# Nanobody substitutions against an anti-sigma factor antagonist

The target was the anti-sigma factor antagonist from a Bacillota bacterium.

Target sequence: MKIDVRVIGRVLVVDILGELDLNTAPSFRDVVEEQLDANPDINDILLVMRYVTFIDSSGLGVILGRYKRLRPHGGNVIVAAPSPQARKALELSGLAGIIPICDTEDEAWAKAVGV

Starting nanobody (numbered sequentially, not by an antibody scheme): EVQLVESGGGLVRAGGSLRLSCAASLRTFSNTITVMGWFRQDPGKEREFVAAILWSGGETSYPDSVKGRFTISKDNARNAVYLQMNNLKPEDTAVYYCAVAVIDRSRNENLNYWGQGTQVTVSS

Structure prediction before any mutation:
Amino acid sequence: MKIDVRVIGRVLVVDILGELDLNTAPSFRDVVEEQLDANPDINDILLVMRYVTFIDSSGLGVILGRYKRLRPHGGNVIVAAPSPQARKALELSGLAGIIPICDTEDEAWAKAVGV
Amino acid sequence: EVQLVESGGGLVRAGGSLRLSCAASLRTFSNTITVMGWFRQDPGKEREFVAAILWSGGETSYPDSVKGRFTISKDNARNAVYLQMNNLKPEDTAVYYCAVAVIDRSRNENLNYWGQGTQVTVSS
Repeated sequence: MKIDVRVIGRVLVVDILGELDLNTAPSFRDVVEEQLDANPDINDILLVMRYVTFIDSSGLGVILGRYKRLRPHGGNVIVAAPSPQARKALELSGLAGIIPICDTEDEAWAKAVGV
Repeated sequence: EVQLVESGGGLVRAGGSLRLSCAASLRTFSNTITVMGWFRQDPGKEREFVAAILWSGGETSYPDSVKGRFTISKDNARNAVYLQMNNLKPEDTAVYYCAVAVIDRSRNENLNYWGQGTQVTVSS
């Protein structure tokens, strides 16, 4: 798994490449938590999942955990451009019913910044 | 292949309660459950997410429309999921589908399976 992060305004953009599973989910959580701790003004997380090849319950769990961390403060997690495999897992997990899942990064960015 | 056995639907008055049950039968040992949940659908409309529970952590998720009224729970030993529906409203009337997400570890694939559905009718 490769994970790239950057902060743009109040949005943490997270780009994930590869597997998000039992072996890699802790690294995803730790990277994101470090950014949230260092940047308390972050309100939203934008997850780019174009190149996610595989996701299991550990991967779904760390995504949901970030949503639950942001929700009390009015923040959200937004998924951008999920791969076919990621989309299957996200749809059944119910995340599509509580967080936006956007086909493109541009659409996801618009939701993250409130337009 | 995964088979789902649903039960518990029926007719109830507004304000009442129902409990849905669903058990998954795994036919191969390479399949591991990741999520079980419930969706609902009126004829001619899109399927609506109702509740889900992650299999390894037990974390639950609900849309705002049912949060506080519906509770999902699981029994890992039986590969079963339950939906307790309280304070039911006429708008909760729908066909409720049990669903399971598995991984096929031999192919590293995410696979989804659906039940046949059970009718829930809430009369005013």

All structures and binding outcomes here were estimated by computation, and none was measured.

## CDR2 and CDR3 contacts

The first candidate carried Trp55→Tyr/Glu59→Asn in CDR2. Binder Trp55 had only grazed target Ser57, while Glu59 lay against target Leu64. The pair was predicted to bind worse than the starting design, which remained the running best. No reliable pose emerged, so neither substitution could be singled out.

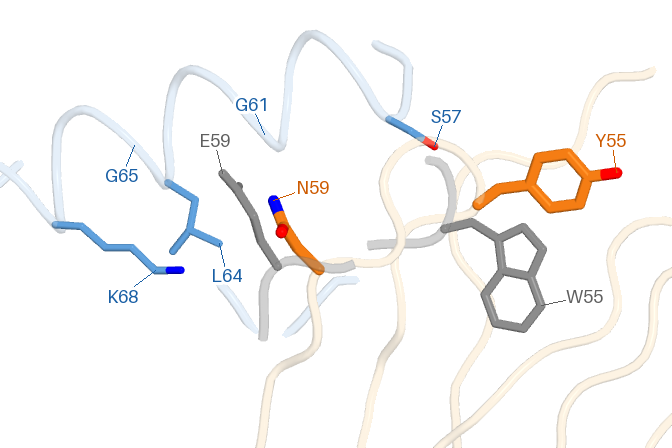
Trp55→Tyr/Glu59→Asn near target Ser57, Leu64 and Lys68, with old side chains in gray, new ones in orange and target residues in blue. The close-ups each come from a single predicted structure, whose polar contacts are dashed; only those that persist from model to model count as bonds in the text.

Asn110→Met replaced a CDR3 residue that hydrogen-bonded to the backbone of target Ile55. Predicted affinity was much lower, and the complex could not be modelled with confidence. Methionine lacks asparagine's amide, so loss of that bond was a likely cause.

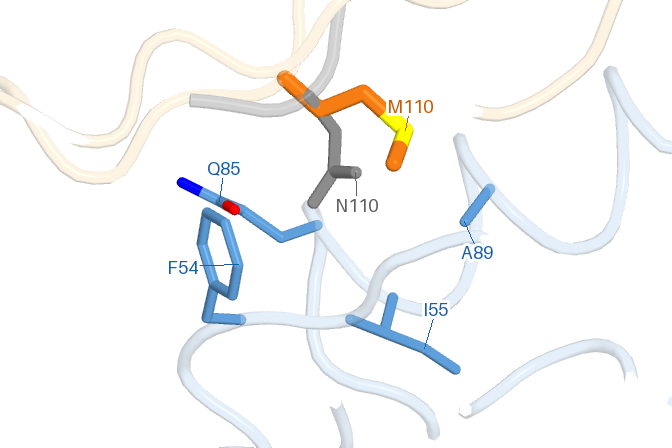
Asn110→Met beside target Phe54, Ile55 and Gln85.

Ile103→Met altered a CDR3 side chain resting on target Phe54 and Asp56. It was expected to reduce affinity. Its new contacts were uncertain, but a flexible, unbranched chain may have fitted this surface less well than a compact, branched one.

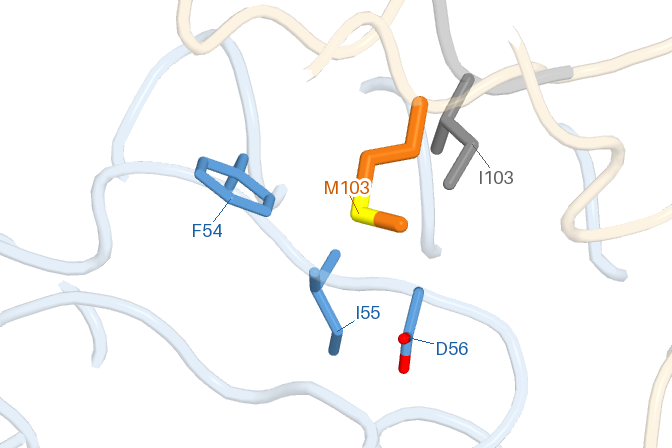
Ile103→Met with target Phe54, Ile55 and Asp56.

Leu54→Ala/Ala101→Arg involved both loops: binder Leu54 in CDR2 touched target Leu60, and binder Ala101 in CDR3 touched target Leu92. This candidate was predicted to bind far worse and had no dependable pose. Shrinking one nonpolar side chain could have left a gap, and arginine could have crowded target Leu92, but the effects were not separable.

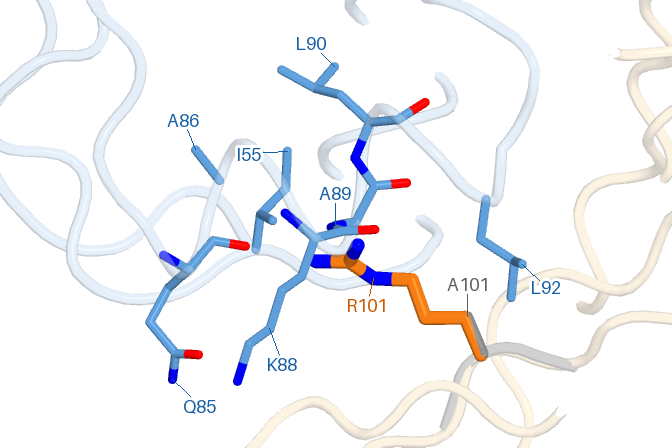
Ala101→Arg overlaid on the earlier design's pose, near target Lys88, Ala89 and Leu92.

Leu54→Phe/Asn112→Tyr placed aromatic rings where binder Leu54 had met target Leu60 and where Asn112, in CDR3, had touched target Leu92 and hydrogen-bonded to the backbone of target Lys88. Predicted affinity fell sharply. The binding geometry was unresolved, though added bulk or loss of the asparagine's bond could have been responsible.

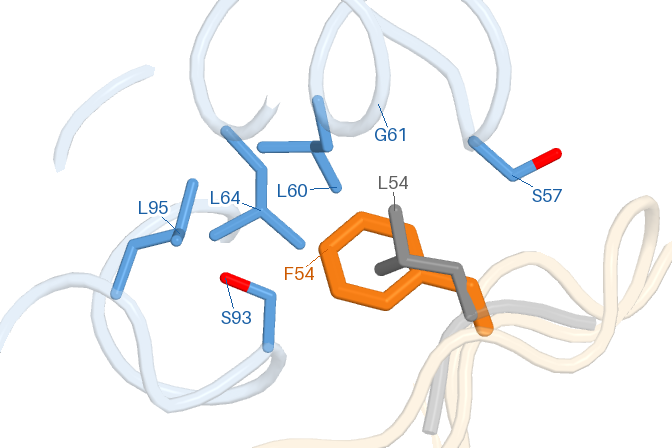
Leu54→Phe among target Ser57, Leu60, Leu64 and Leu95.

Glu109→Gln removed a negative charge from a CDR3 residue that only brushed target Phe54 and Gln85. It was expected to enhance affinity, and the candidate became the running best. Gln109 made just marginal contact with target Gln85, so the contacts did not explain the gain.

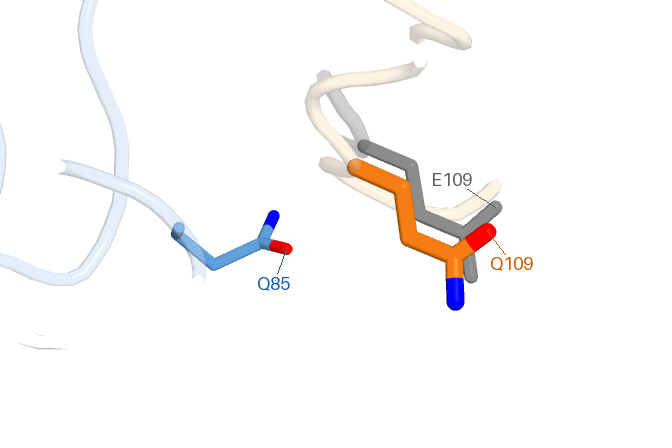
Glu109→Gln next to target Gln85.

## CDR2 against the target's helical leucines

Leu54→Lys put a charge in place of the binder leucine that leaned on target Leu60. The candidate was predicted to bind much worse. It could not be placed reliably on the target, plausibly because a charged amine is costly to bury against a leucine.

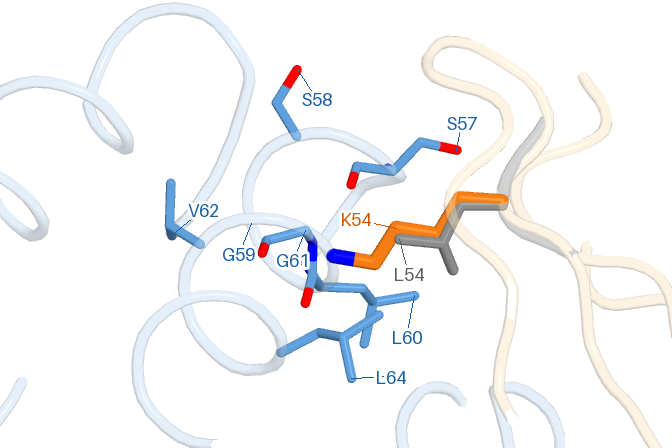
Leu54→Lys superimposed on the earlier design's pose, near target Ser57, Leu60 and Leu64.

Ser61→Lys lengthened a CDR2 residue that had scarcely reached target Leu64, Ser93 and Gly94. Predicted affinity was far lower, with no trustworthy pose. The surface nearby was largely nonpolar and bordered by target Lys68, so it probably disfavored a positive charge.

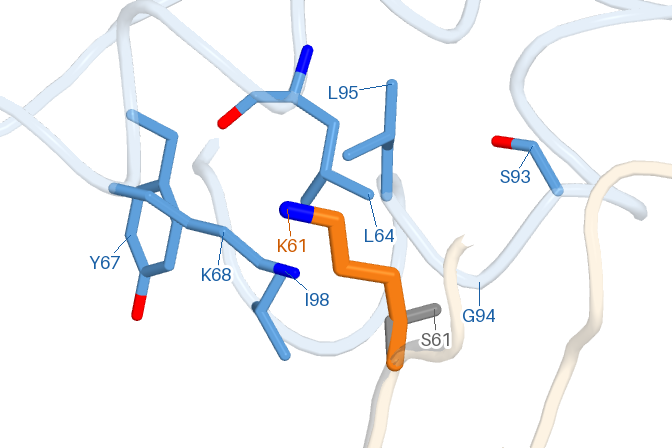
Ser61→Lys overlaid on the earlier design's pose, with target Leu64, Lys68, Leu95 and Ile98.

Ser61→Leu gave a nonpolar side chain to the same position, where serine had skimmed target Leu64, Ser93 and Gly94. This candidate was predicted to bind better and was carried forward. Leu61 settled against target Leu64 and Leu95. Elsewhere, binder Val35 gained contact with target Leu92 and binder Phe49 with target Ser93, while binder Trp114 lost its contact with Leu92. Leucine appeared to fill a hydrophobic space that serine left open and lysine suited poorly.

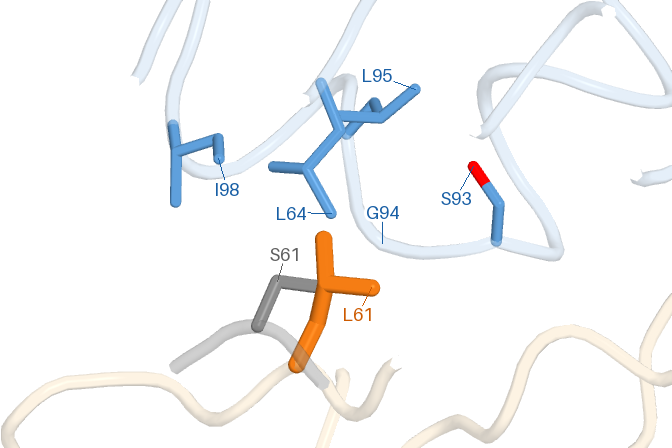
Ser61→Leu with target Leu64, Gly94, Leu95 and Ile98.

## CDR3 along target Phe54 and Leu92

Asn110→Met was tried on the updated running best, where the asparagine touched target Phe54 and Gln85 as well as bonding to the backbone of target Ile55. It was again expected to reduce affinity greatly, and its pose was uncertain. The same result in two backgrounds supported a role for the amide's hydrogen bond.

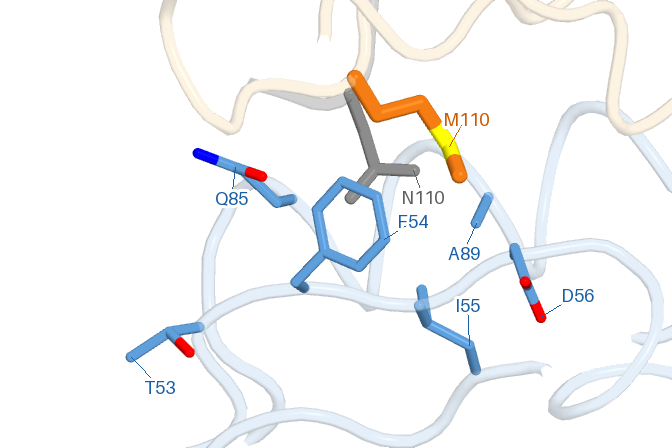
Asn110→Met near target Thr53, Phe54, Ile55 and Gln85.

Val100→Met enlarged a CDR3 residue with only glancing contact to target Leu92. Predicted affinity dropped steeply, and no convincing complex was obtained. So slight a contact did not account for the loss; the valine may instead have helped to shape the loop.

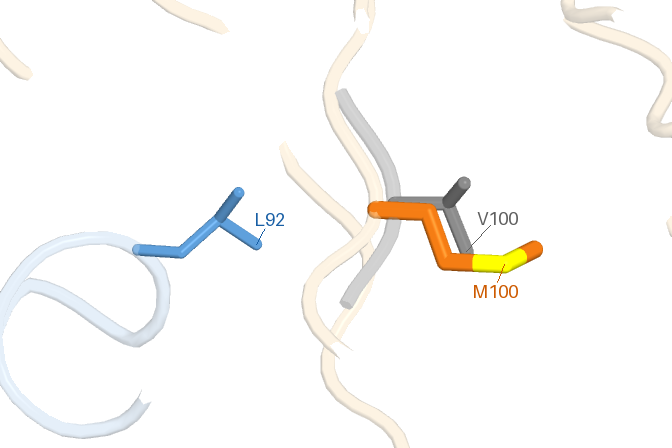
Val100→Met placed on the earlier design's pose, beside target Leu92.

Ile103→Phe introduced a ring where the binder's isoleucine lay against target Phe54. The candidate was predicted to bind far worse. Phe103 still touched target Phe54, and binder Trp114 regained contact with target Leu92, so the contacts offered no clear explanation. As with methionine, shape may have mattered more than hydrophobicity alone.

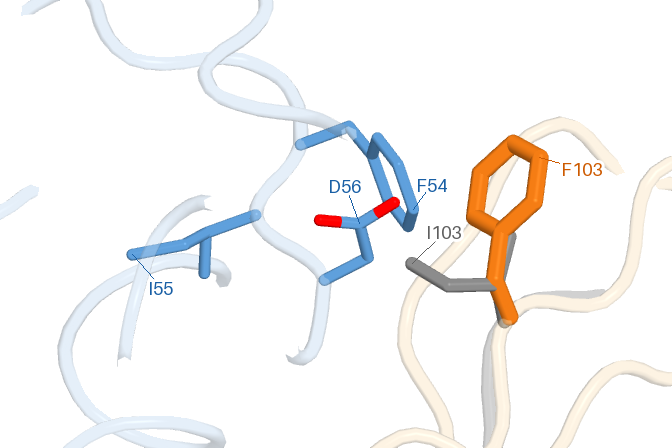
Ile103→Phe facing target Phe54, Ile55 and Asp56.

## The loops around target Ser93, Leu60 and Phe54

Ala52→Thr/Glu59→Asp changed CDR2 residues that sat against target Ser93 and Leu64, respectively. Predicted affinity was higher, and both substitutions joined the running best. Thr52 kept the contact with target Ser93 and added a hydrogen bond to its backbone, while Asp59 stayed on target Leu64. Binder Phe49 shifted from target Ser93 to Gly97 and Ile98. Target Ser57 gained a backbone hydrogen bond with binder Thr34 but lost its bond with binder Ser56. The threonine hydroxyl was a plausible contributor, although neither substitution was tried alone.

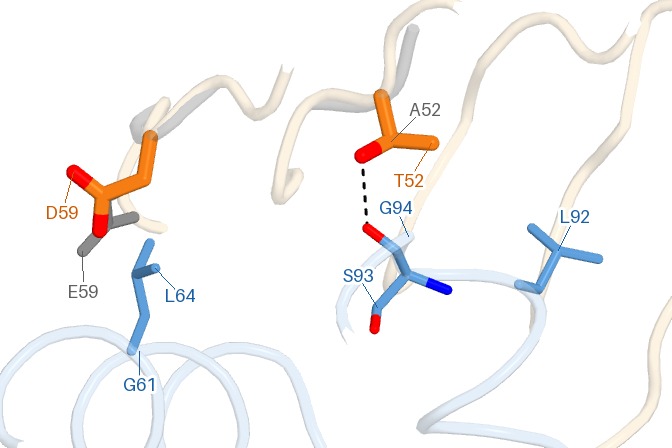
Ala52→Thr/Glu59→Asp near target Leu64, Leu92, Ser93 and Gly94.

Leu54→Ser made the binder's contact with target Leu60 small and polar. It was expected to reduce affinity substantially. Ser54 no longer reached Leu60 and only grazed target Ser57. Binder Thr34 lost its bond to Ser57, and binder Asp59 and Leu61 both came away from target Leu64. This suggested that the leucine also helped to seat the surrounding loops.

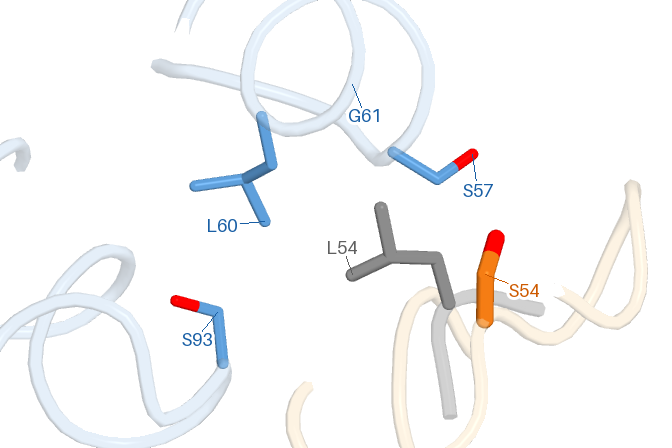
Leu54→Ser with target Ser57, Leu60, Gly61 and Ser93.

Ile103→Leu moved the branch point of a side chain that touched target Phe54 and Asp56. The candidate was predicted to bind better and became the running best. Leu103 retained the contact with target Phe54, binder Arg105 formed a salt bridge with target Asp21, and binder Ser56 recovered its hydrogen bond to target Ser57. Unlike methionine or phenylalanine, leucine preserved a compact, branched shape, and branching farther from the backbone may have let CDR3 settle more favorably.

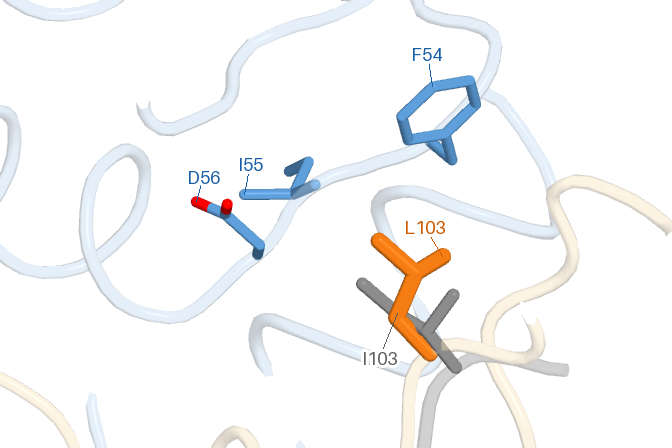
Ile103→Leu alongside target Phe54, Ile55 and Asp56.

Leu54→Phe/Asn112→Leu replaced the binder leucine on target Leu60 and the asparagine that touched target Lys88 and Leu92 while bonding to the Lys88 backbone. Predicted affinity was much lower. The new phenylalanine spread across target Leu60, Gly61, Leu64, Ser93 and Leu95, but Leu112 touched only target Leu92. Binder Thr34 and Trp55 lost backbone hydrogen bonds to target Ser57, and binder Ala99 left target Leu92. Broader packing apparently failed to offset the lost bonds, though either substitution could have driven the result.

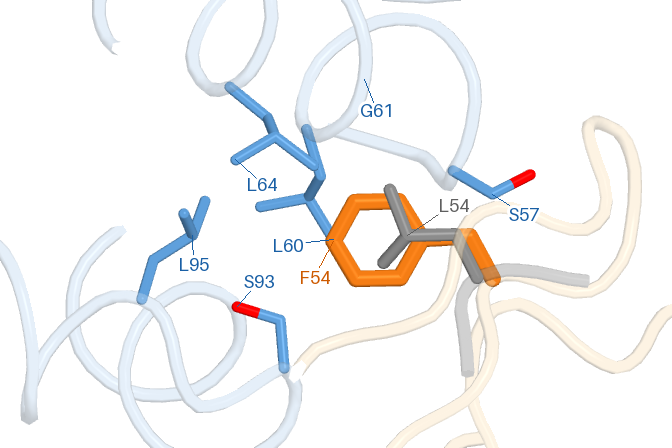
Leu54→Phe surrounded by target Leu60, Gly61, Leu64, Ser93 and Leu95.

Leu103→Arg brought a long, charged side chain to the binder position resting on target Phe54. This candidate was predicted to bind worse. Arg103 kept that contact and formed a salt bridge with target Asp21, and binder Asn108 gained a hydrogen bond to target Glu19. However, binder Arg105 lost its own bridge to Asp21, binder Asp59 lost one to target Lys68, and binder Leu61 left target Gly94. The new arginine seemed to have displaced an existing charge partner for no net benefit.

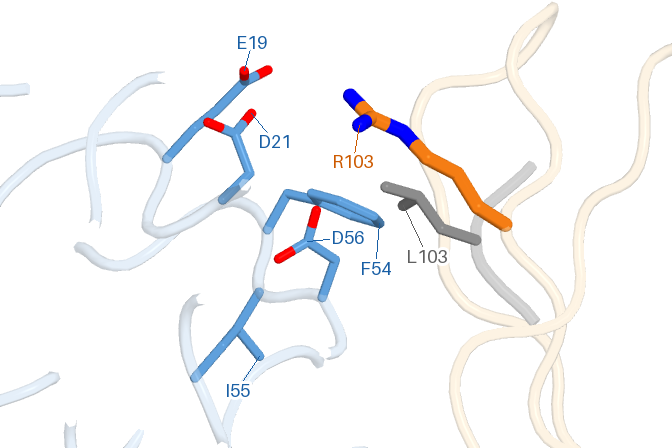
Leu103→Arg near target Glu19, Asp21, Phe54 and Asp56.

## The whole interface

The best design overall carried Ala52→Thr/Glu59→Asp/Ser61→Leu/Ile103→Leu/Glu109→Gln. It was predicted to bind far better than the starting nanobody, and its interface was modelled with confidence.

Final sequence: EVQLVESGGGLVRAGGSLRLSCAASLRTFSNTITVMGWFRQDPGKEREFVATILWSGGDTLYPDSVKGRFTISKDNARNAVYLQMNNLKPEDTAVYYCAVAVLDRSRNQNLNYWGQGTQVTVSS

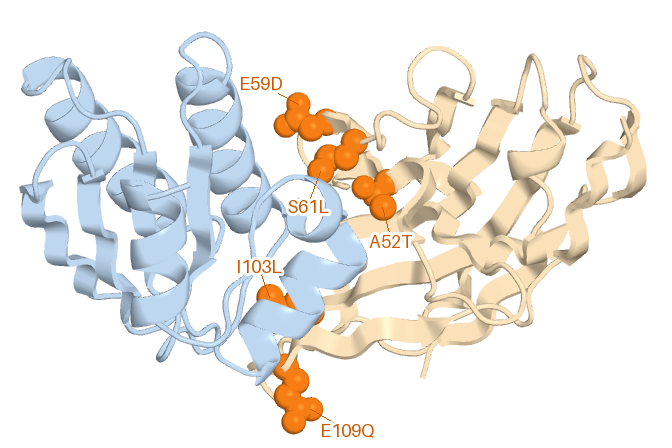
The final complex, with the target in pale blue, the binder in pale orange and side chains that differ from the start as orange spheres.

The predictions favored aliphatic side chains of moderate size on the target's nonpolar patches: binder Leu54 on target Leu60, binder Leu61 on target Leu64, Leu95 and Ile98, and binder Leu103 on target Phe54. Binder Val35, Phe39, Ala99, Ala101 and Trp114 gathered around target Leu92, although none of these was varied alone.

Around that packing, they favored polar groups able to reach the target's backbone, with binder Asn110 bonding to Ile55, Asn112 to Lys88 and Thr52 to Ser93. Support was strongest for Asn110, since the others changed only in pairs. Salt bridges linked binder Asp59 to target Lys68 and binder Arg105 to target Asp21 and Asp56, and glutamine was preferred to glutamate at binder position 109.

The predictions argued against lysine at binder positions 54 and 61, serine at 54, methionine at 100 and 110, and methionine, phenylalanine or arginine at 103. They also disfavored the pairs that put arginine at 101, replaced Asn112 alongside phenylalanine at 54, or combined Tyr55 with Asn59. A bulkier side chain's new contacts did not ensure higher predicted affinity when existing hydrogen bonds or salt bridges were lost.